# Redesigning a nanobody against a halobacterial output domain protein

Our target, a Halobacterial output domain-containing protein, or possibly one domain of it: MVGGELQVSEGVVRAVARRTHRDETELPPLYDQIDPGALDSLINGMTDGEVSFAYAGCDITVGSDGSVHVGDRRTVGPGSVPASGD

Our starting nanobody: EVQLVESGGGLVQAGGSLRLSCAASGFIFRTDIIYWYRQAPGKEREWVAAILGDDVTGYADSVKGRFTISRDNSKNTVYLQMNSLKPEDTAVYYCNVALRIGPDIYRHYWGQGTQVTVSS

Here is the predicted structure of the unmutated complex.
Amino acid sequence: MVGGELQVSEGVVRAVARRTHRDETELPPLYDQIDPGALDSLINGMTDGEVSFAYAGCDITVGSDGSVHVGDRRTVGPGSVPASGD
Amino acid sequence: EVQLVESGGGLVQAGGSLRLSCAASGFIFRTDIIYWYRQAPGKEREWVAAILGDDVTGYADSVKGRFTISRDNSKNTVYLQMNSLKPEDTAVYYCNVALRIGPDIYRHYWGQGTQVTVSS
């Protein structure tokens, strides 16, 4: 539990863990890729719109309301092997 | 200390395209956020797009699907590709870097801006 602030970055990690049926400790550290404070600041400053990025083999979309959508990454690049074979 | 210089603005007909550049003369890390803002005459400055790291990108609803932000780390430069331009896109466009210097406290470095004028 984050003591003083609910972080969008923590929501991303939880959503990916839930989507992929993995423990959060099994995921790559988000902070190695993205400054969590910077991500939170970006989202908190938005009045509308959305942010998108790849994390842990998933496509992530975060809305200005803080909602997190997790989808499977396309197969073109390196990373996890998609279950669908697309 | 980061200094930012925007370029690539100009006069363009509605439906046209422009590509803005934001060159940093200080070092910007892949962990920094780079924003594009714009300010039309008599209006408040508004958020347009942002890039964090190499592939975290965001857009305001008014420009989503028409504008694309990208970066070239070898040139320490961020770009804003603006397609399908509309008269309401007319503004001075500013590049900005926000550095976190404490809890919910950020320092912003701003460029001088570049004028984009879209005529009908």

The site combines a helical surface, including the target's Ala38, Ser41 and Leu42, with a strand from Glu50 to Phe53 and loops carrying Asp35 and Met46. We number each chain sequentially, without an antibody scheme, and every mutation is in the binder. All structures and binding outcomes here are computed, and none is measured.

## Tyr35→Leu + Val56→Tyr

We begin with Tyr35 in CDR1, which rests on the target's Leu42, and Val56 in CDR2, which meets its Ile34 and Phe53. Adding these mutations should make binding much weaker. No reliable pose emerges. Leucine may lack the reach, or tyrosine may crowd its neighbors.

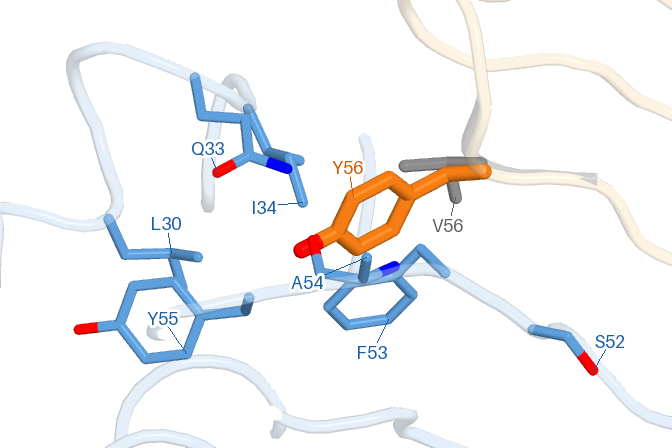
Val56→Tyr, overlaid on the earlier pose near the target's Ile34 and Phe53, with the old side chain gray, the new one orange and target residues blue. The close-ups each come from a single predicted structure, whose polar contacts are dashed; a bond that most other predictions lack is treated as absent in the text.

## Tyr35→Ser + Ala50→Ile

Both positions face the target's Leu42, although Ala50 in CDR2 only grazes it. Versus the starting design, this pair is predicted to bind far worse. The model cannot place the binder with confidence. Serine plausibly leaves a gap that isoleucine cannot fill from its position.

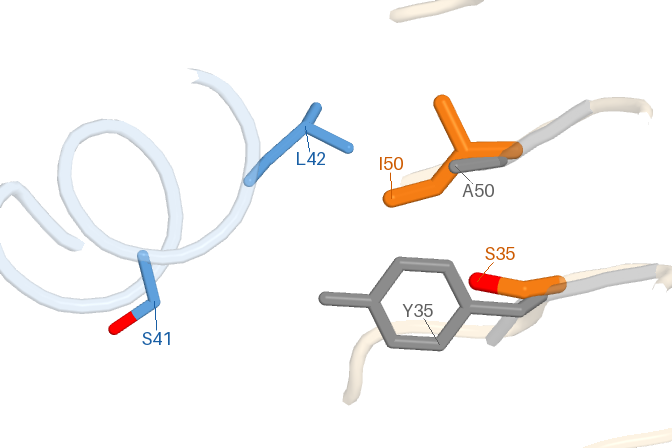
Tyr35→Ser + Ala50→Ile beside the target's Ser41 and Leu42.

## Leu52→Phe + Asp55→Ser

In CDR2, Leu52 lies against the target's Ala38 and Leu39, while Asp55 brushes its Gln33, Ser52 and Phe53. The variant shows poorer predicted binding. Phe52 keeps Ala38 but trades Leu39 for the target's Ile34 and Asp35, and Ser55 stays marginal. A flat ring may fit this helix less snugly than leucine.

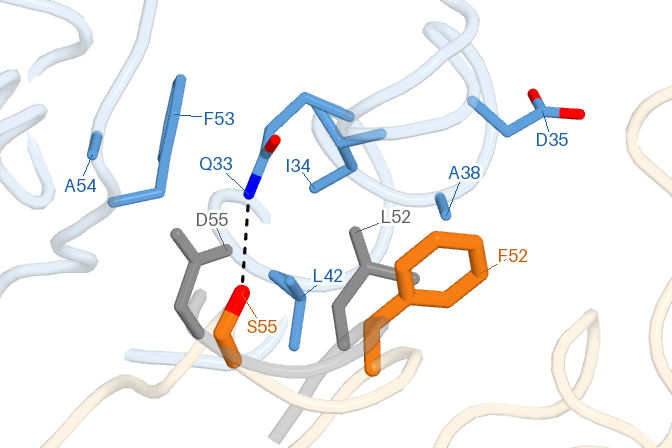
Leu52→Phe + Asp55→Ser near the target's Ile34, Asp35 and Ala38.

## Leu52→Asp + Tyr106→Arg

We now put charges at Leu52, over the target's Ala38 and Leu39, and at Tyr106 in CDR3, against its Ser41. Our model suggests that this severely hinders recognition, and it offers no dependable pose. Burying aspartate against nonpolar groups is probably costly, though arginine could share the blame.

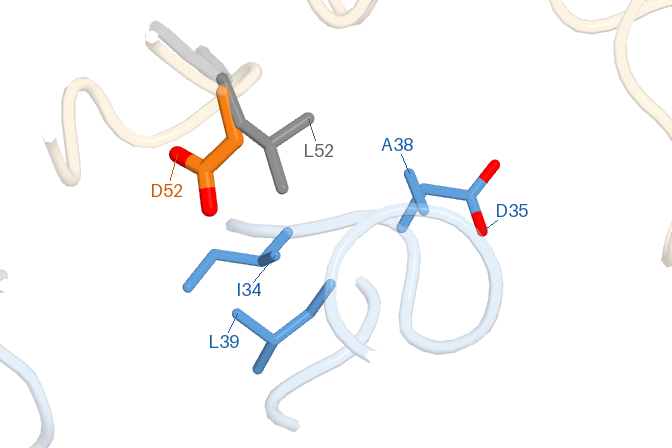
Leu52→Asp, overlaid on the earlier pose by the target's Ala38 and Leu39.

## Thr31→Glu + Ile33→Val

In CDR1, Thr31 touches the target's Asp35, and Ile33 its Ala38. Judged against the starting design, the pair confers greatly diminished predicted binding. The placement becomes uncertain. Glutamate may repel Asp35, while valine offers less surface to the helix.

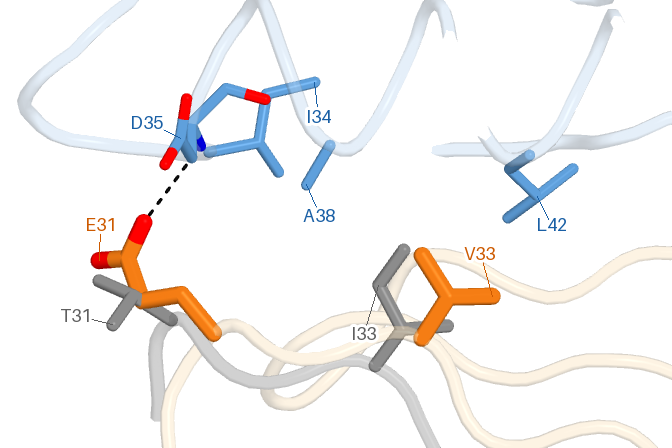
Thr31→Glu + Ile33→Val near the target's Asp35 and Ala38.

## Leu52→His + Tyr106→Thr

We return to the residues covering the target's Ala38, Leu39 and Ser41. For this pair, expected binding moves sharply downward. No convincing complex forms in the model. Histidine is more polar than leucine and threonine much smaller than tyrosine, so both may cover the helix poorly.

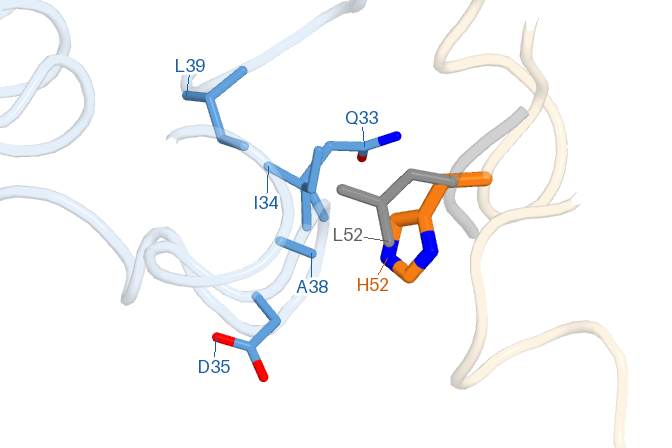
Leu52→His near the target's Ala38 and Leu39.

## Asp54→Glu + Tyr106→Trp

Asp54 in CDR2 has no lasting target contact, and Tyr106 leans on the target's Ser41. Adding these mutations should make binding tighter, and we carry both forward. Trp106 reaches Ala38 as well as Ser41, while Glu54 remains unengaged. The broader ring is the likelier contributor, although this round cannot separate them.

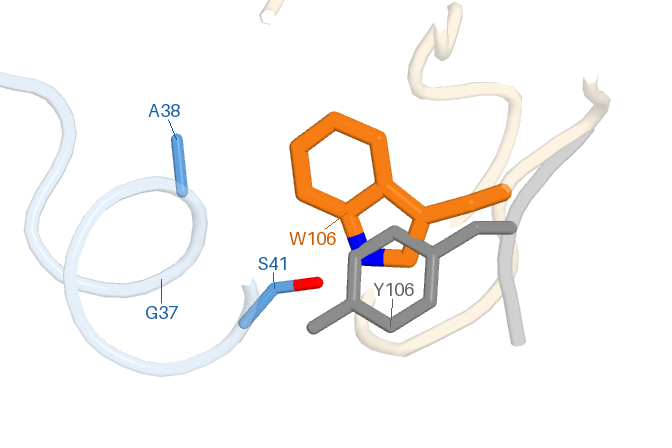
Tyr106→Trp beside the target's Gly37, Ala38 and Ser41.

## Tyr35→Phe + Trp106→Tyr

Tyr35 sits on the target's Leu42, and Trp106 spans its Ala38 and Ser41. Versus the best design so far, this pair is predicted to bind far worse. Yet Phe35 still meets Leu42, and Tyr106 touches Ser41 and hydrogen-bonds to the Ala38 backbone. Losing the hydroxyl or the larger ring may matter, but these contacts do not explain so large a drop.

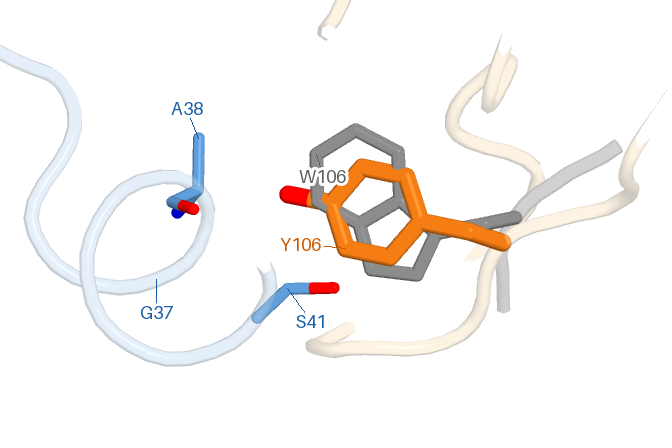
Trp106→Tyr alongside the target's Ala38 and Ser41.

## Ile33→Val + Ile34→Pro

The binder's Ile33 now contacts the target's Ala38 and Leu42, while its own Ile34 has no steady partner. The variant shows poorer predicted binding. Val33 loses Leu42 and scarcely reaches Ala38, and Pro34 stays off the target. Valine seems too short, and proline may also strain the binder's backbone.

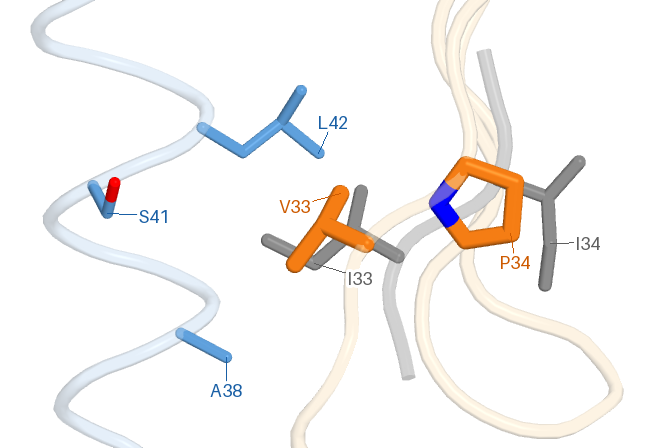
Ile33→Val + Ile34→Pro near the target's Ala38 and Leu42.

## Phe29→Ser + Thr31→Ser

In the best design so far, neither of these CDR1 residues touches the target consistently. Our model suggests that the pair enhances recognition, so we keep both. Ser31 nestles against the target's Asp35 and hydrogen-bonds to it, and the binder's Arg100 gains contact with the target's Gly37. A small hydroxyl side chain probably suits that carboxylate. Ser29 stays unengaged, but could help indirectly.

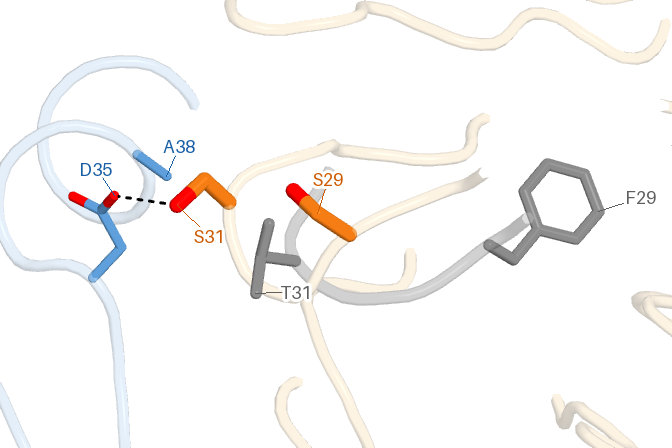
Phe29→Ser + Thr31→Ser near the target's Asp35 and Ala38.

## Ser31→Lys + Ile33→Leu

Ser31 hydrogen-bonds to the target's Asp35, and Ile33 covers its Ala38 and Leu42. Judged against the best design so far, the pair confers diminished predicted binding. Lys31 touches Asp35 without a hydrogen bond or salt bridge, and Leu33 loses Ala38. The binder's Arg30 also loses a hydrogen bond to the target's Tyr31 backbone, and Arg100 leaves Gly37. Fit seems to matter more here than opposite charge.

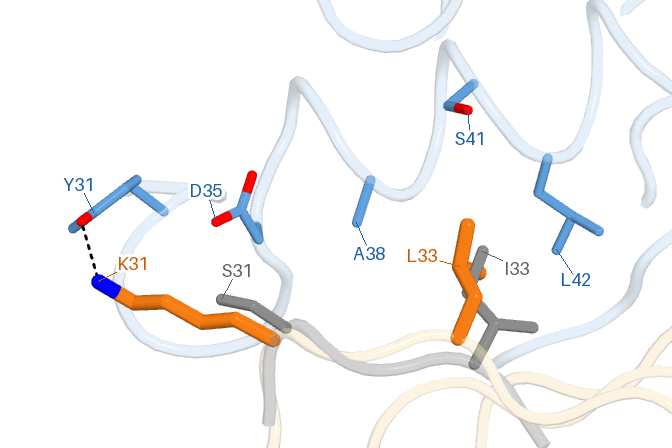
Ser31→Lys + Ile33→Leu by the target's Asp35, Ala38 and Leu42.

## Ser31→Thr + Thr57→Ile

Here we pair Ser31, the partner of the target's Asp35, with Thr57 in CDR2, which bonds backbone to backbone with the target's Ser52. The predicted direction for binding is downward. Ile57 preserves its backbone bond, but Thr31 only rests against Asp35, and Arg30 loses its bond. Threonine's extra methyl may misalign the hydroxyl.

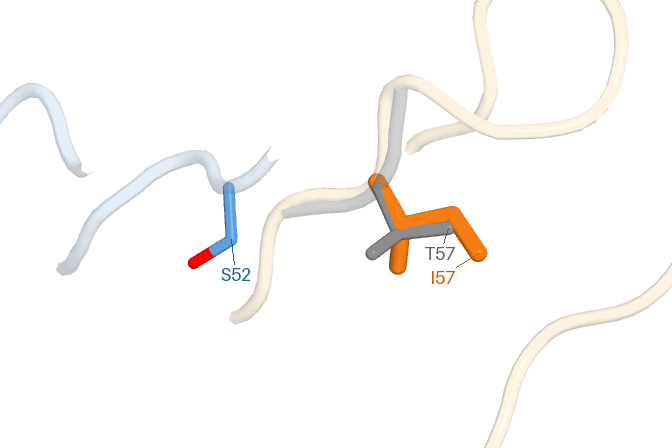
Thr57→Ile next to the target's Ser52.

## Ser31→Leu + Thr57→Tyr

We put larger residues at the same two positions, facing the target's Asp35 and Ser52. Adding them should make binding much weaker. Tyr57 retains the backbone bond, while Leu31 touches Asp35 without hydrogen bonding, and Arg100 slips off Gly37. A greasy group beside a carboxylate is a plausible penalty, though tyrosine may contribute.

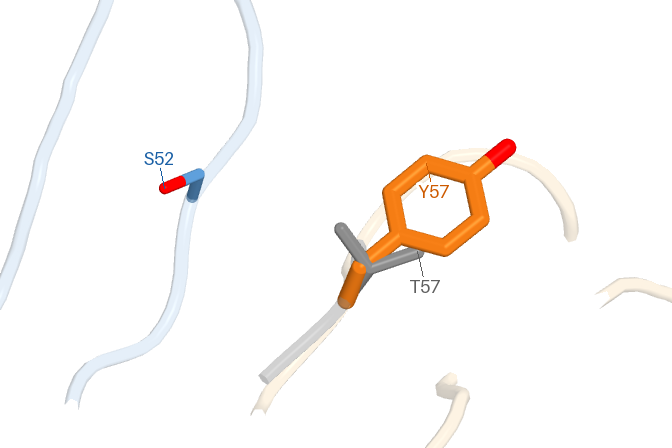
Thr57→Tyr next to the target's Ser52.

## Val56→Ile + Thr57→Asn

Val56 fits against the target's Ile34 and Phe53, and Thr57 pairs with its Ser52 backbone. Versus the best design so far, this variant is expected to bind worse. All those contacts survive, so they leave the result unexplained. Isoleucine may be too bulky, or asparagine less suited to a strand.

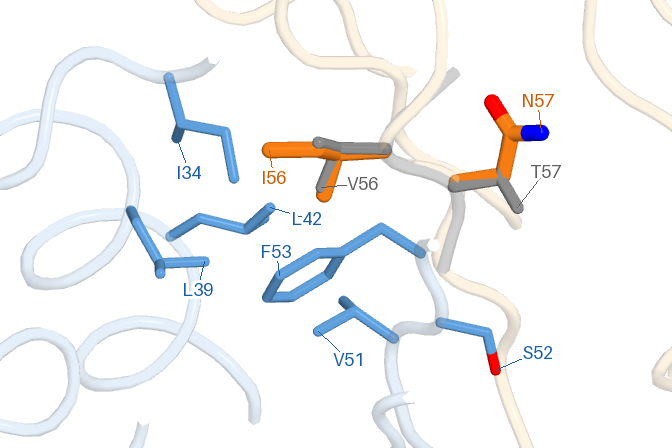
Val56→Ile + Thr57→Asn near the target's Ile34, Ser52 and Phe53.

## Arg30→Leu + Gly58→Ser

Arg30 in CDR1 hydrogen-bonds to the target's Tyr31 backbone, while Gly58 in CDR2 skims its Glu50 and Val51. The variant shows far poorer predicted binding and has no trustworthy pose. Leucine's side chain cannot donate a hydrogen bond, and serine may bring a hydroxyl into nonpolar surroundings.

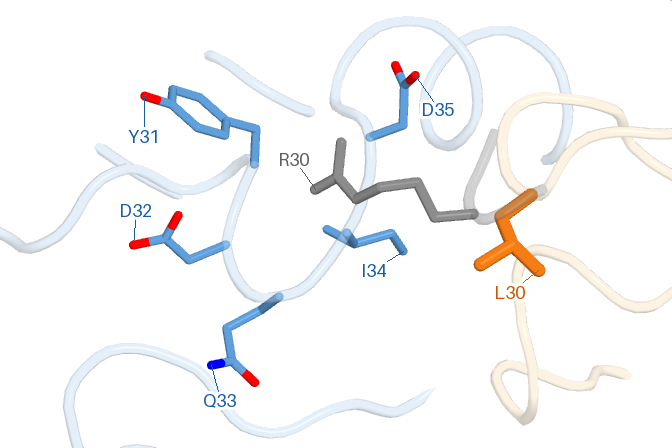
Arg30→Leu near the target's Tyr31 and Asp32.

## Ser31→Thr + Trp106→Tyr

This round restores two starting residues, replacing Ser31 at the target's Asp35 and Trp106 over its Ala38 and Ser41. Our model suggests that this hinders recognition. The Asp35 hydrogen bond disappears, Tyr106 misses Ala38, and Arg100 leaves Gly37, although Ile33 gains Ser41. That supports serine and tryptophan jointly, without telling us their shares.

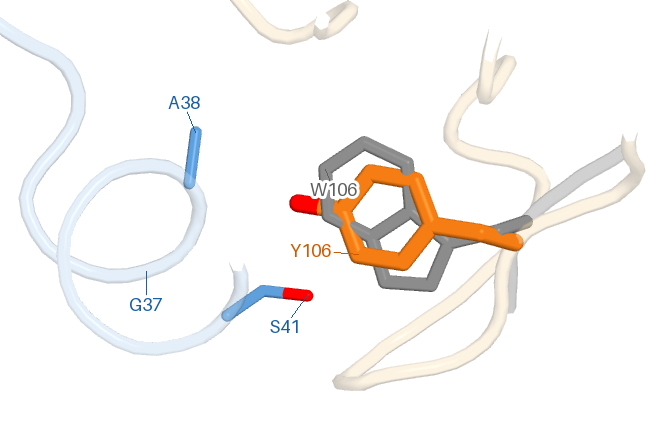
Trp106→Tyr facing the target's Gly37, Ala38 and Ser41.

## Ser31→Phe + Ile33→Tyr

Aromatic rings replace Ser31, beside the target's Asp35, and Ile33, against its Ala38 and Leu42. Judged against the best design so far, they confer greatly diminished predicted binding. The model settles on no clear pose, perhaps because the rings hold CDR1 away from the helix.

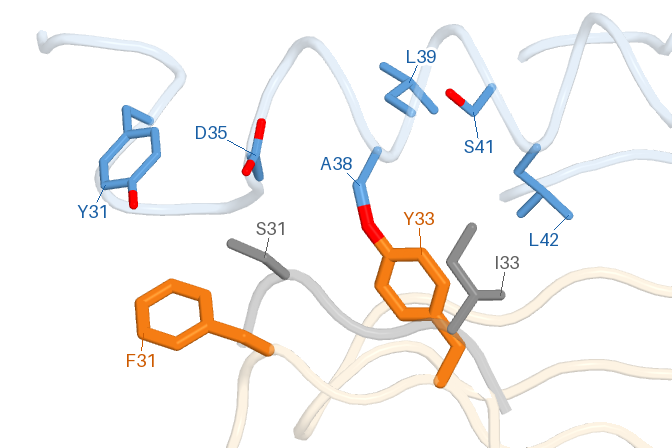
Ser31→Phe + Ile33→Tyr near the target's Asp35, Ala38 and Leu42.

## Thr57→Lys + Gly58→Ala

Thr57 pairs with the target's Ser52 backbone, and Gly58 lightly touches its Glu50 and Val51. Predicted binding stays about level, and we keep neither mutation. Lys57 holds the backbone bond, while Ala58 meets the target's Leu42, Met46 and Val51. A methyl apparently fits, but the extra contact brings the pair no net gain.

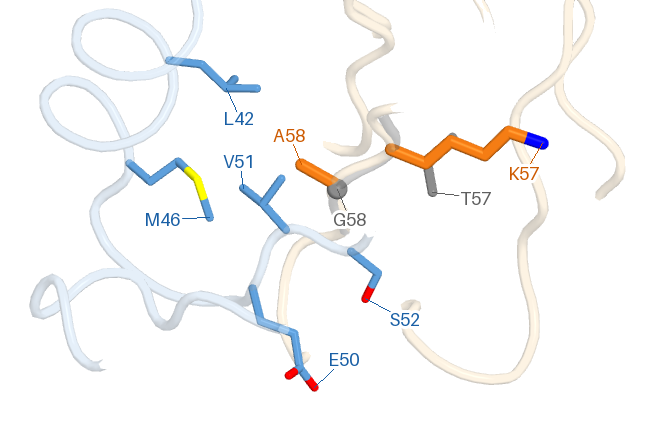
Thr57→Lys + Gly58→Ala near the target's Leu42, Met46, Val51 and Ser52.

## What this target wants

The best design overall carries Phe29→Ser + Thr31→Ser + Asp54→Glu + Tyr106→Trp. It is predicted to bind far better than the start, with a confidently modelled interface.

Its sequence: EVQLVESGGGLVQAGGSLRLSCAASGFISRSDIIYWYRQAPGKEREWVAAILGEDVTGYADSVKGRFTISRDNSKNTVYLQMNSLKPEDTAVYYCNVALRIGPDIWRHYWGQGTQVTVSS

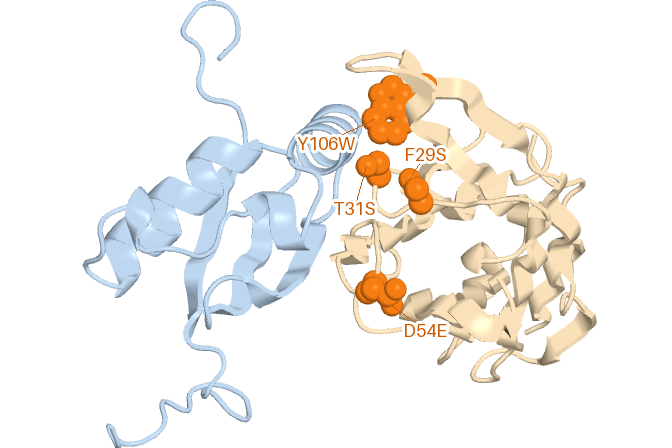
The final complex, with the target pale blue, the binder pale orange and side chains that differ from the start as orange spheres.

The predictions favor a closely fitted, largely nonpolar surface. The binder's Ile33, Tyr35, Leu52 and broad Trp106 cover the target's helix from Ala38 to Leu42. Compact Val56 meets the target's Ile34 and Phe53, and framework Trp47 covers its Met46.

Around this core, they favor well-placed polar groups. Small Ser31 hydrogen-bonds to the target's Asp35, Arg100 forms a salt bridge with that same residue, and Arg30 holds the target's Tyr31 backbone. The binder's Thr57 and Tyr59 pair through their backbones with the target's Ser52 and Glu50, and its Lys64 adds a salt bridge to Glu50. Tyr59, Lys64, Trp47 and Arg100 are never varied here.

The predictions argue against anything larger than serine at binder position 31, against replacing Ile33 or Tyr35, and against polar or aromatic substitutes for Leu52. Because mutations come in pairs, each preference is an inference. Even so, they favor preserving the shapes that fit, since keeping or adding a contact does not ensure better modelled binding.